A nanobody against a Vibrio EAL domain, substitution by substitution

A loop tyrosine followed by two glycines is the landmark of this site on an EAL domain-containing protein from Vibrio. Every structure here is computed, and each effect is judged from how a predictive model rates the interface, with nothing measured in a laboratory.

Target: MLETIEVNLTSEEISDHAKFFLQPIINPHTMKTVAFEFLTRFDYKNVNIEDFFSVVSDDVAKRLLRRQVDEINRVSCMNSYIFSLNVNARILADGPFINELVGSLNTRVAFELTTEPASDSEKKRVLKSIKLLKELGHYIWLDDYLSESITDALLNLVNWDLVKIDKSVLYQHLEQPDEMFDVVCNASDFGRRYVIIEGVETGYQHDKLTGYKCLHQGFYYGGLINCATLISLGRNI

Starting nanobody: QVQLVESGGGLVQAGGSLRLSCAASGSILSISTVGWYRQAPGKQRELVAAIIPRGGTGYADSVKGRFTLSRDNAKNTVYLQMNSLKPEDTAVYYCNVDGVDEYWGQGTQVTVSS

Co-folded model of the target and the binder:
């Protein structure tokens, strides 16, 4: 049975088609952009992004991070925003790679940690890398606060510079102001009082959330910005 | 499906001015990166100016100081004010909405005579 065999792209082949985008992080009181999250998207419509990142090898993830850093260096020469990068614990635990990666950065970056270390040995290596990042003036942010994936071990891993509240919290508690207030206050205790609320898509959500003294992120503040376009504009962003 | 319609092109003498408009069917111009590109005969299409969501504008060096990009969210329209026009500004000008998906207008001719 040599029936139709779909040509399946490897994770490496898919990573070669990556495009990079910025999602603005907004002060809702000024409506000014204060930072950008650095996001990866692929040319191929059939690639589920969540599935791809769930199975990507360390080598592919490291290759993507190198390309992301190269792009950040190009964009940062044109502006002074903070850029965040997503990183998992396994990659962060690779001390030699982290040294290489941060040695190539020409600006300060916020590393968004998405996963808990899998072992005590990995935890020690992650903590060593985080110490190096902070000594070099970079930030460490907790991603997905109060998603189903958050554990007490992850919450207490380090002193976070900022906490990102998962968008599911907004969906659950937008109409529950006491619960939302408690979530934001608790998040601020972990994030040195810096908190982002994700998933703001409407003016109604914006208006309801502005009273909590958090930064906002979501499509209400604009769609993703193509990094290639920013580079073409030069220094006027 | 988004449709972009450019208008305001025409023939103008060097040193003159034109104002291009880009209108969209829907509200996409208020939340997207919007760019103006131009293409002269036999040349590659080039970015002239762009405006990002909530933010600033950027200009190609060849037009900086002469062209001004603005956005009117109430009218769902983006404008390119072109002043001190030169014969080398002669091109078809295209409106672009940029992002994960990209949209182009049909273009409007600008001709600058000496």
């Amino acid at each position: 049975m040599l029936e139709t065999i779909e040509v399946n792209l490897t994770s490496e082949e898919i990573s070669d088609h990556a495009k990079f985008f910025l999602q603005p992080i907004i002060n809702p009181h000024t409506m000014k952009t204060v930072a950008f999250e650095f996001l990866t998207r692929f040319d191929y419509k059939n690639v589920n992004i969540e599935d791809f990142f769930s199975v990507v090898s360390d080598d592919v993830a490291k290759r993507l991070l190198r390309r992301q850093v190269d792009e950040i260096n190009r964009v940062s020469c044109m502006n002074s925003y903070i850029f965040s990068l997503n990183v998992n614990a396994r990659i962060l635990a690779d001390g030699p790679f982290i040294n290489e990666l941060v040695g190539s950065l020409n600006t300060r970056v916020a590393f968004e940690l998405t996963t808990e270390p899998a072992s005590d040995s990995e935890k020690k290596r992650v903590l060593k890398s985080i110490k190096l990042l902070k000594e070099l003036g970079h930030y460490i942010w907790l991603d997905d606060y109060l998603s189903e994936s958050i554990t007490d071990a992850l919450l207490n891993l380090v002193n976070w510079d900022l906490v990102k509240i998962d968008k599911s919290v907004l969906y659950q508690h937008l109409e529950q102001p006491d619960e939302m207030f408690d979530v934001v206050c608790n998040a601020s205790d972990f994030g040195r009082r810096y908190v982002i609320i994700e998933g703001v898509e409407t003016g109604y959500q914006h208006d309801k959330l502005t009273g909590y003294k958090c930064l906002h992120q979501g499509f209400y503040y604009g769609g993703l910005i193509n990094c290639a376009t920013l580079i073409s504009l030069g220094r006027n962003i | 499906q988004v449709q972009l319609v450019e208008s305001g092109g025409g023939l103008v003498q060097a040193g003159g001015s034109l104002r291009l408009s880009c209108a969209a069917s829907g509200s996409i111009l208020s939340i997207s990166t919007v760019g103006w590109y131009r293409q002269a005969p036999g040349k590659q299409r080039e970015l002239v100016a762009a405006i990002i969501p909530r933010g600033g504008t950027g200009y190609a060096d060849s037009v900086k100081g002469r062209f001004t990009l603005s956005r009117d969210n109430a009218k769902n329209t983006v404008y390119l004010q072109m002043n001190s026009l030169k014969p080398e500004d002669t091109a078809v000008y295209y409106c672009n909405v940029d992002g994960v998906d990209e949209y182009w207008g049909q273009g409007t001719q600008v001709t600058v005579s000496s």

Numbering runs sequentially along each chain, without an antibody scheme, and all substitutions are in the binder. In its CDR2, Ile52, Pro53 and Arg54 lie around the target's loop from Tyr221 to Ile225. In CDR3, Asp98 meets target Asn226 and Thr229, and Val100 meets target Phe21 and Leu224. Each design is made from, and compared with, the best so far, called the incumbent.

The first design, p.Asp98Ile, replaces an aspartate that rests against target Asn226 and hydrogen-bonds to Thr229. Predicted affinity falls sharply, and no reliable pose emerges. Isoleucine's side chain cannot form hydrogen bonds, so it probably leaves these polar partners unsatisfied.

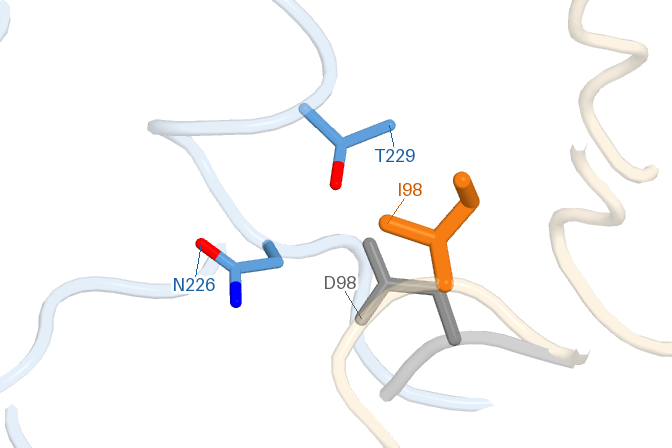
Substitution p.Asp98Ile laid onto the earlier pose near target Asn226 and Thr229, with the old side chain gray, the new one orange and target residues blue. Dashes in these pictures mark polar contacts in a single prediction; the description keeps to bonds found in a majority of the models.

In p.Arg54Ile/p.Val100Met, the outgoing arginine touches target Met31 and Tyr221, and the valine touches target Phe21 and Leu224. The design ranks far worse and cannot be placed with confidence. Isoleucine may lack arginine's reach, but methionine could also be responsible.

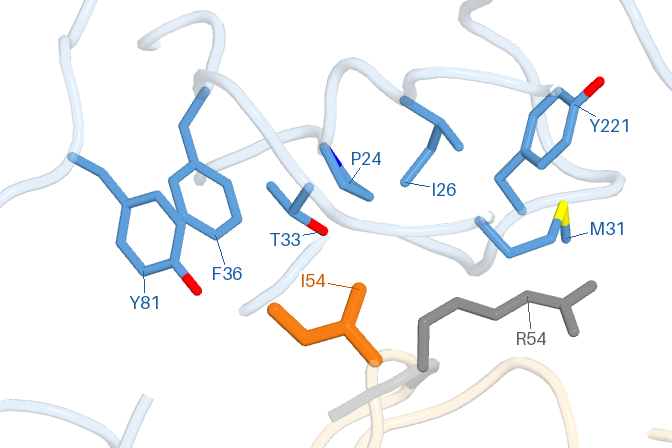
Substitution p.Arg54Ile, with target Met31, Thr33 and Tyr221.

The design p.Arg54Val/p.Gly58Ile changes the same arginine and a CDR2 glycine that grazes target Leu233. The calculation strongly disfavors it, leaving its position uncertain. A shorter side chain at 54 or new bulk at 58 might be the cause.

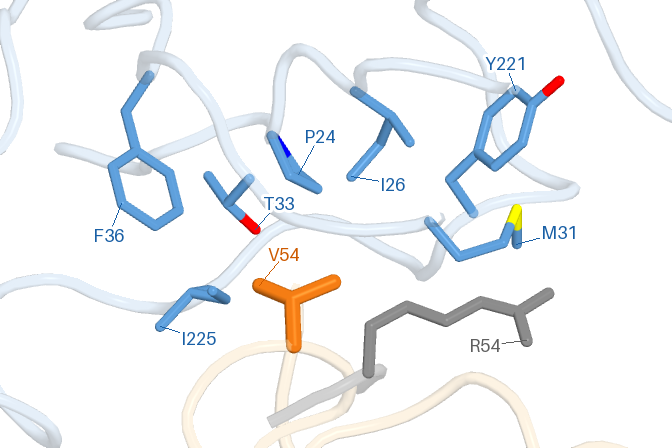
Substitution p.Arg54Val, with target Pro24, Ile26 and Tyr221.

With p.Ile52Leu/p.Tyr59Phe, CDR2 exchanges an isoleucine lying against target Ile225 and Ile237, and a tyrosine brushing target Leu233. The modelled interaction gets stronger, and both substitutions enter the incumbent. Leu52 now meets target Leu230, while Phe59 stays marginal. Elsewhere, Arg54 gains contact with target Pro24 and a hydrogen bond to Thr33, and Val100 reaches target Arg41. The interface may have settled differently, though neither substitution can be credited alone.

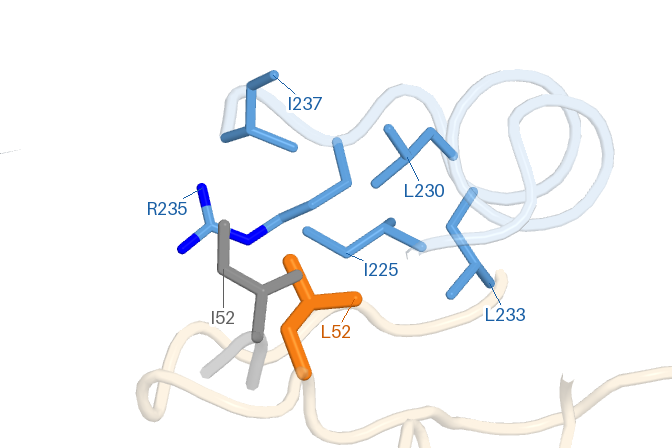
Substitution p.Ile52Leu, with target Ile225, Leu230 and Ile237.

Next comes p.Arg54Leu/p.Asp98Met. In the incumbent, Arg54 lies against target Pro24 and Ile26 and hydrogen-bonds to Thr33 and the backbones of Met31 and Tyr221. Asp98 hydrogen-bonds to target Asn226 and Thr229. Predicted binding is much weaker, with no dependable pose. Neither hydrophobic replacement can supply those bonds, which is a likely explanation.

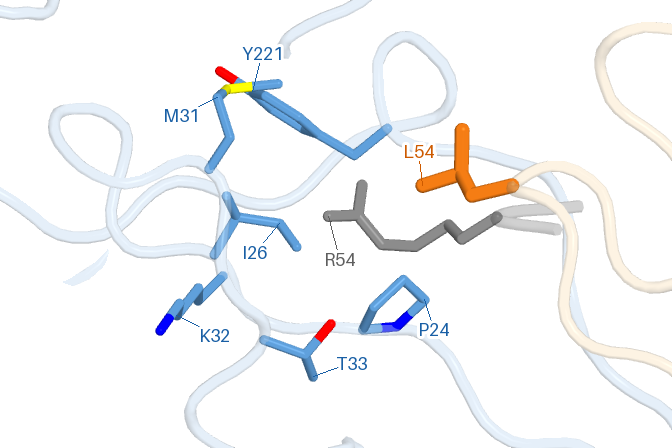
Substitution p.Arg54Leu laid onto the earlier pose, with target Met31, Thr33 and Tyr221.

The single substitution p.Val100Ala trims the CDR3 side chain resting on target Phe21 and Arg41. It ranks worse. Alanine only grazes target Leu224, Arg54 loses target Pro24, and Asp98 loses its bond to target Thr229. Valine's two methyl groups seem to help seat the binder beyond their immediate surroundings.

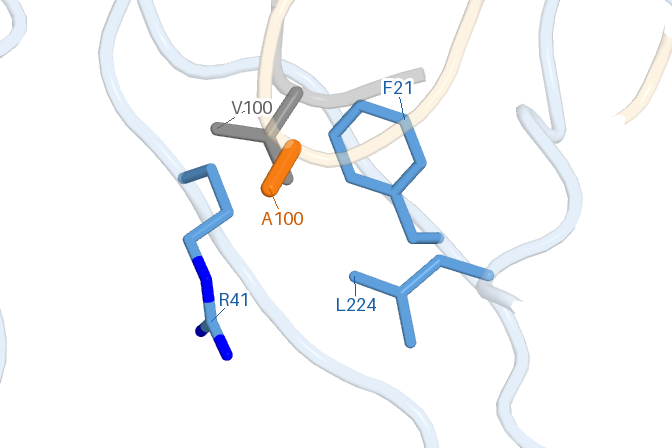
Substitution p.Val100Ala, with target Phe21, Arg41 and Leu224.

In p.Pro53Glu, glutamate replaces the CDR2 proline whose ring sits on target Gly222 and Ile225. Predicted affinity drops steeply, and the binder finds no convincing placement. A rigid, nonpolar ring probably suits this uncharged patch better than a flexible carboxylate does.

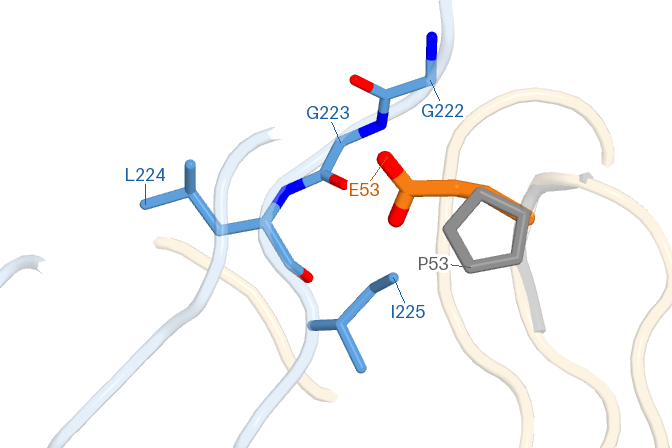
Substitution p.Pro53Glu laid onto the earlier pose, with target Gly222 through Ile225.

The design p.Pro53His/p.Thr57Ser alters that proline again, along with a CDR2 threonine that makes a backbone hydrogen bond to target Arg235. It is heavily disfavored by the calculation, and its contacts are unresolved. Serine could in principle keep a backbone bond, so suspicion falls on losing proline, although the two effects are not separated here.

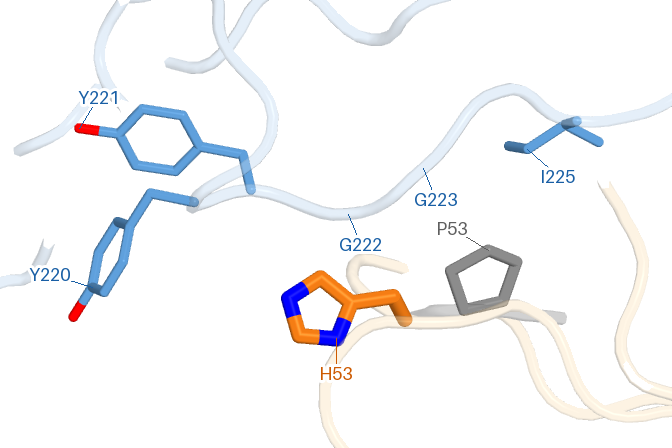
Substitution p.Pro53His, with target Tyr221, Gly222 and Ile225.

The pair p.Arg54Pro/p.Gly58Asn replaces the arginine bonded to target Met31, Thr33 and Tyr221, and the glycine skimming target Leu233 and Arg235. The modelled interaction gets far weaker, with no trustworthy pose. Proline cannot donate arginine's hydrogen bonds, and either substitution could distort the CDR2 backbone.

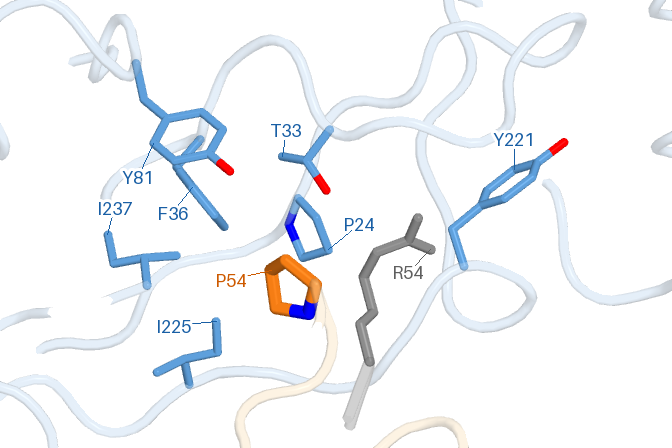
Substitution p.Arg54Pro, with target Pro24, Thr33 and Tyr221.

In p.Arg54Gly/p.Phe59Tyr, the same arginine loses its side chain, and the phenylalanine brushing target Leu233 reverts to tyrosine. This ranks much worse. Gly54 holds no consistent contact, while Tyr59 lightly touches target Leu233 and Asn236. Position 59 is peripheral with either ring, so the missing arginine is the likelier cause.

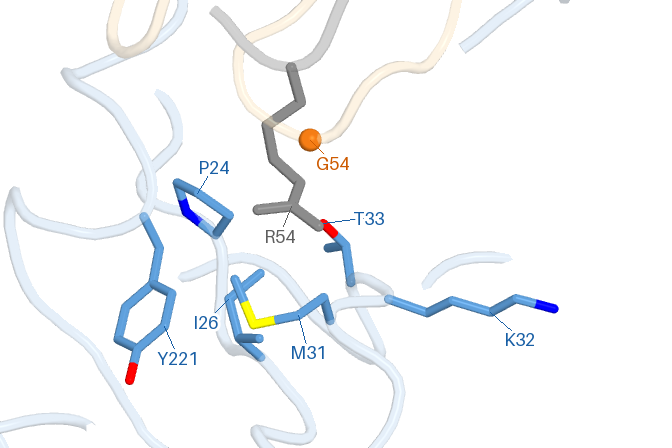
Substitution p.Arg54Gly, with target Pro24, Ile26, Thr33 and Tyr221.

The design p.Thr57Tyr/p.Gly99Ile enlarges the threonine bonded to target Arg235 and a CDR3 glycine just touching target Phe21. Predicted binding weakens greatly, and the placement is uncertain. Crowding at either position is plausible, but the contacts do not settle it.

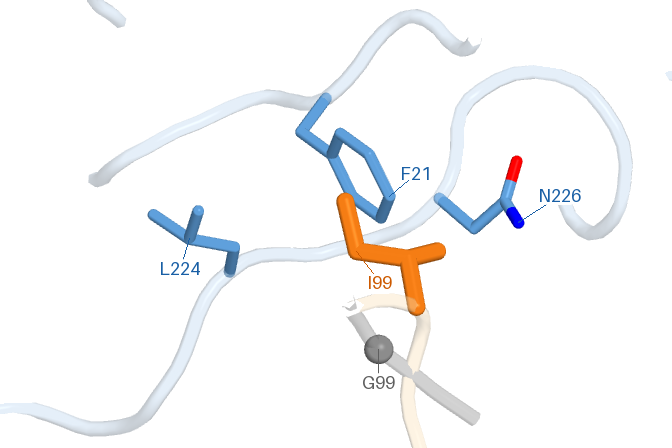
Substitution p.Gly99Ile laid onto the earlier pose, with target Phe21, Leu224 and Asn226.

With p.Ile31Met/p.Asp98Lys, the changes fall on a CDR1 residue bonded backbone to backbone with target Gly223, and on the aspartate bonded to target Asn226 and Thr229. The calculation disfavors this by a wide margin and gives no firm pose. Methionine retains the backbone groups, whereas lysine puts a long, positive donor in place of a short, negative acceptor, making it the stronger suspect.

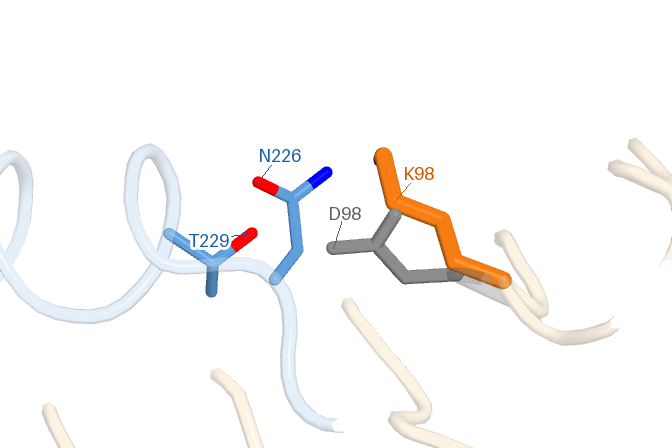
Substitution p.Asp98Lys laid onto the earlier pose, with target Asn226 and Thr229.

In p.Leu52Trp/p.Gly56Glu, the outgoing leucine touches target Leu230, and the CDR2 glycine has no regular partner. Predicted affinity rises, and this design becomes the incumbent. Trp52 spreads across target Ile225, Thr229, Leu230, Leu233, Arg235 and Ile237. Glu56 leans on target Ile237, although Arg54 loses its bond to target Thr33. Fuller coverage of a largely hydrophobic patch probably helps, but the glutamate may contribute too.

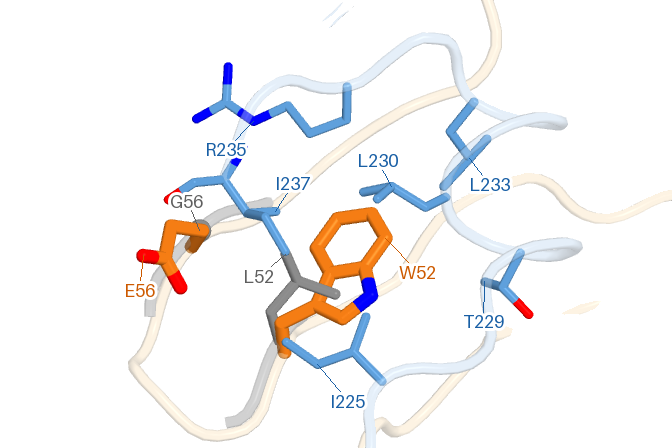
Substitutions p.Leu52Trp/p.Gly56Glu, with target Ile225, Leu230, Leu233 and Ile237.

The substitution p.Gly99Leu adds a side chain where glycine skims target Lys19 and Phe21. The design ranks far below the incumbent and has no reliable pose. There may be little room here, or CDR3 may need a backbone shape that glycine adopts most easily.

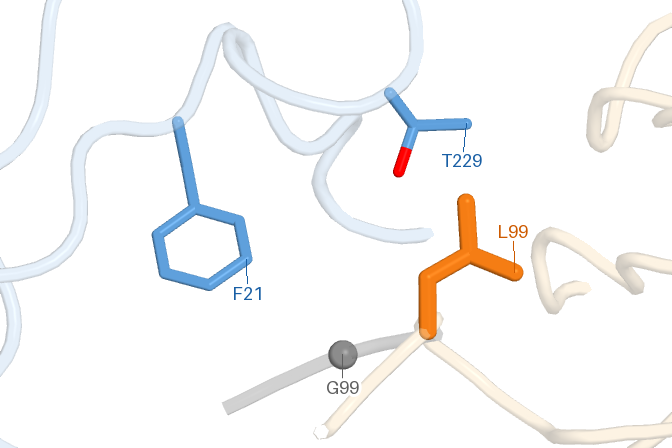
Substitution p.Gly99Leu laid onto the earlier pose, with target Phe21 and Thr229.

The design p.Trp52Tyr/p.Arg54Glu changes the ring on the hydrophobic patch and the arginine, which now touches target Ile26 and Tyr221 and bonds to the backbone of target Met31. The modelled interaction becomes much weaker, and new contacts cannot be assigned. Glutamate's carboxylate cannot donate a hydrogen bond to a backbone carbonyl, which may explain the loss. Tyrosine's own effect remains unknown.

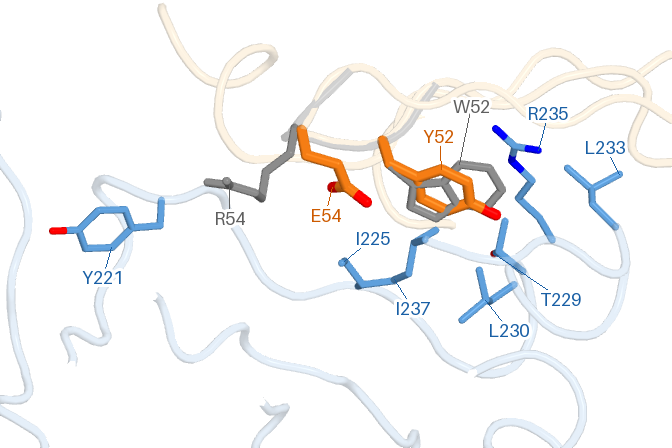
Substitutions p.Trp52Tyr/p.Arg54Glu laid onto the earlier pose, with target Tyr221, Ile225 and Leu230.

In p.Asp98Thr/p.Gly99Asn, the aspartate bonded to target Asn226 and Thr229 changes together with the glycine beside target Lys19 and Phe21. Predicted affinity falls a long way, without a settled pose. Threonine is polar but shorter and uncharged, and asparagine adds bulk at 99, so either could be responsible.

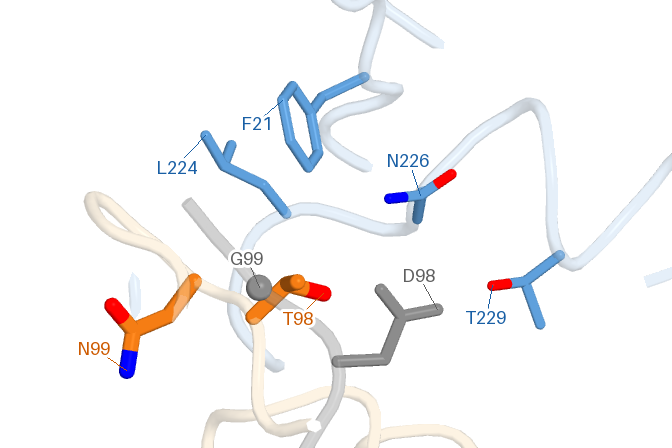
Substitutions p.Asp98Thr/p.Gly99Asn, with target Phe21, Asn226 and Thr229.

The substitution p.Trp52Phe shrinks the ring system covering the target patch around Ile225, Leu230 and Ile237. It is favored by the calculation and joins the incumbent. Phe52 keeps tryptophan's partners except target Leu233, and Arg54 again touches target Pro24 and bonds to Thr33 and the Tyr221 backbone. The smaller ring may cover the patch while letting the nearby arginine settle better.

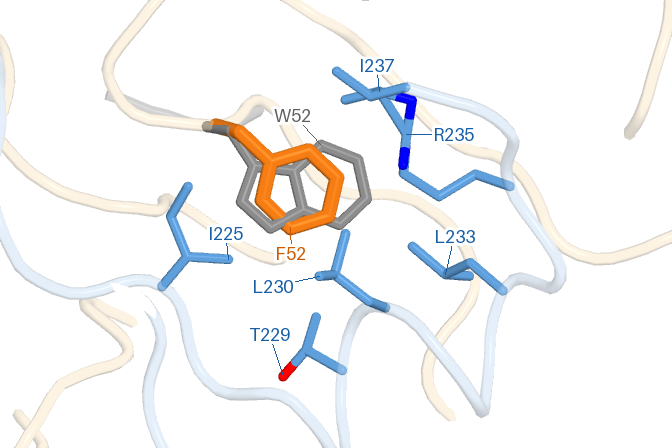
Substitution p.Trp52Phe, with target Ile225, Thr229, Leu230, Arg235 and Ile237.

The best design overall is therefore p.Ile52Phe/p.Gly56Glu/p.Tyr59Phe relative to the start. It ranks far better than the starting nanobody, and its interface is confidently predicted.

Final nanobody: QVQLVESGGGLVQAGGSLRLSCAASGSILSISTVGWYRQAPGKQRELVAAIFPRGETGFADSVKGRFTLSRDNAKNTVYLQMNSLKPEDTAVYYCNVDGVDEYWGQGTQVTVSS

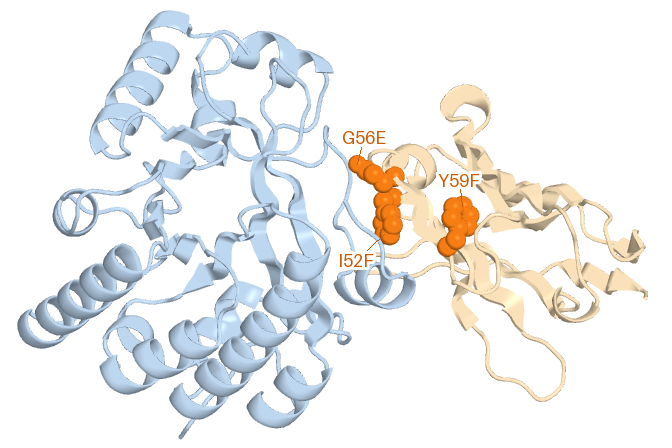
The final complex, with the target pale blue, the binder pale orange and side chains that differ from the start as orange spheres.

Against this target, the predictions favor an aromatic ring at binder position 52, over target Ile225, Leu230 and Ile237, with phenylalanine preferred to tryptophan. Beside it they favor Pro53 against target Gly222, and Arg54 reaching target Thr33 and the backbones of Met31 and Tyr221. Every design lacking that arginine ranks far worse, though each also carries another substitution. Glu56 and Phe59 are compatible with the predicted interface, but their individual value is untested. Ile31's backbone bond to target Gly223 and framework Leu47's contact with target Leu233 appear in both the starting and final models.

In CDR3, the predictions favor a short, acidic hydrogen-bond acceptor, Asp98, facing target Asn226 and Thr229, then glycine at 99, and valine's hydrophobic bulk at 100 against target Phe21 and Arg41. They argue against making 98 hydrophobic, enlarging 99, shrinking 100, putting a negative charge at 53 or giving up the long hydrogen-bond donor at 54.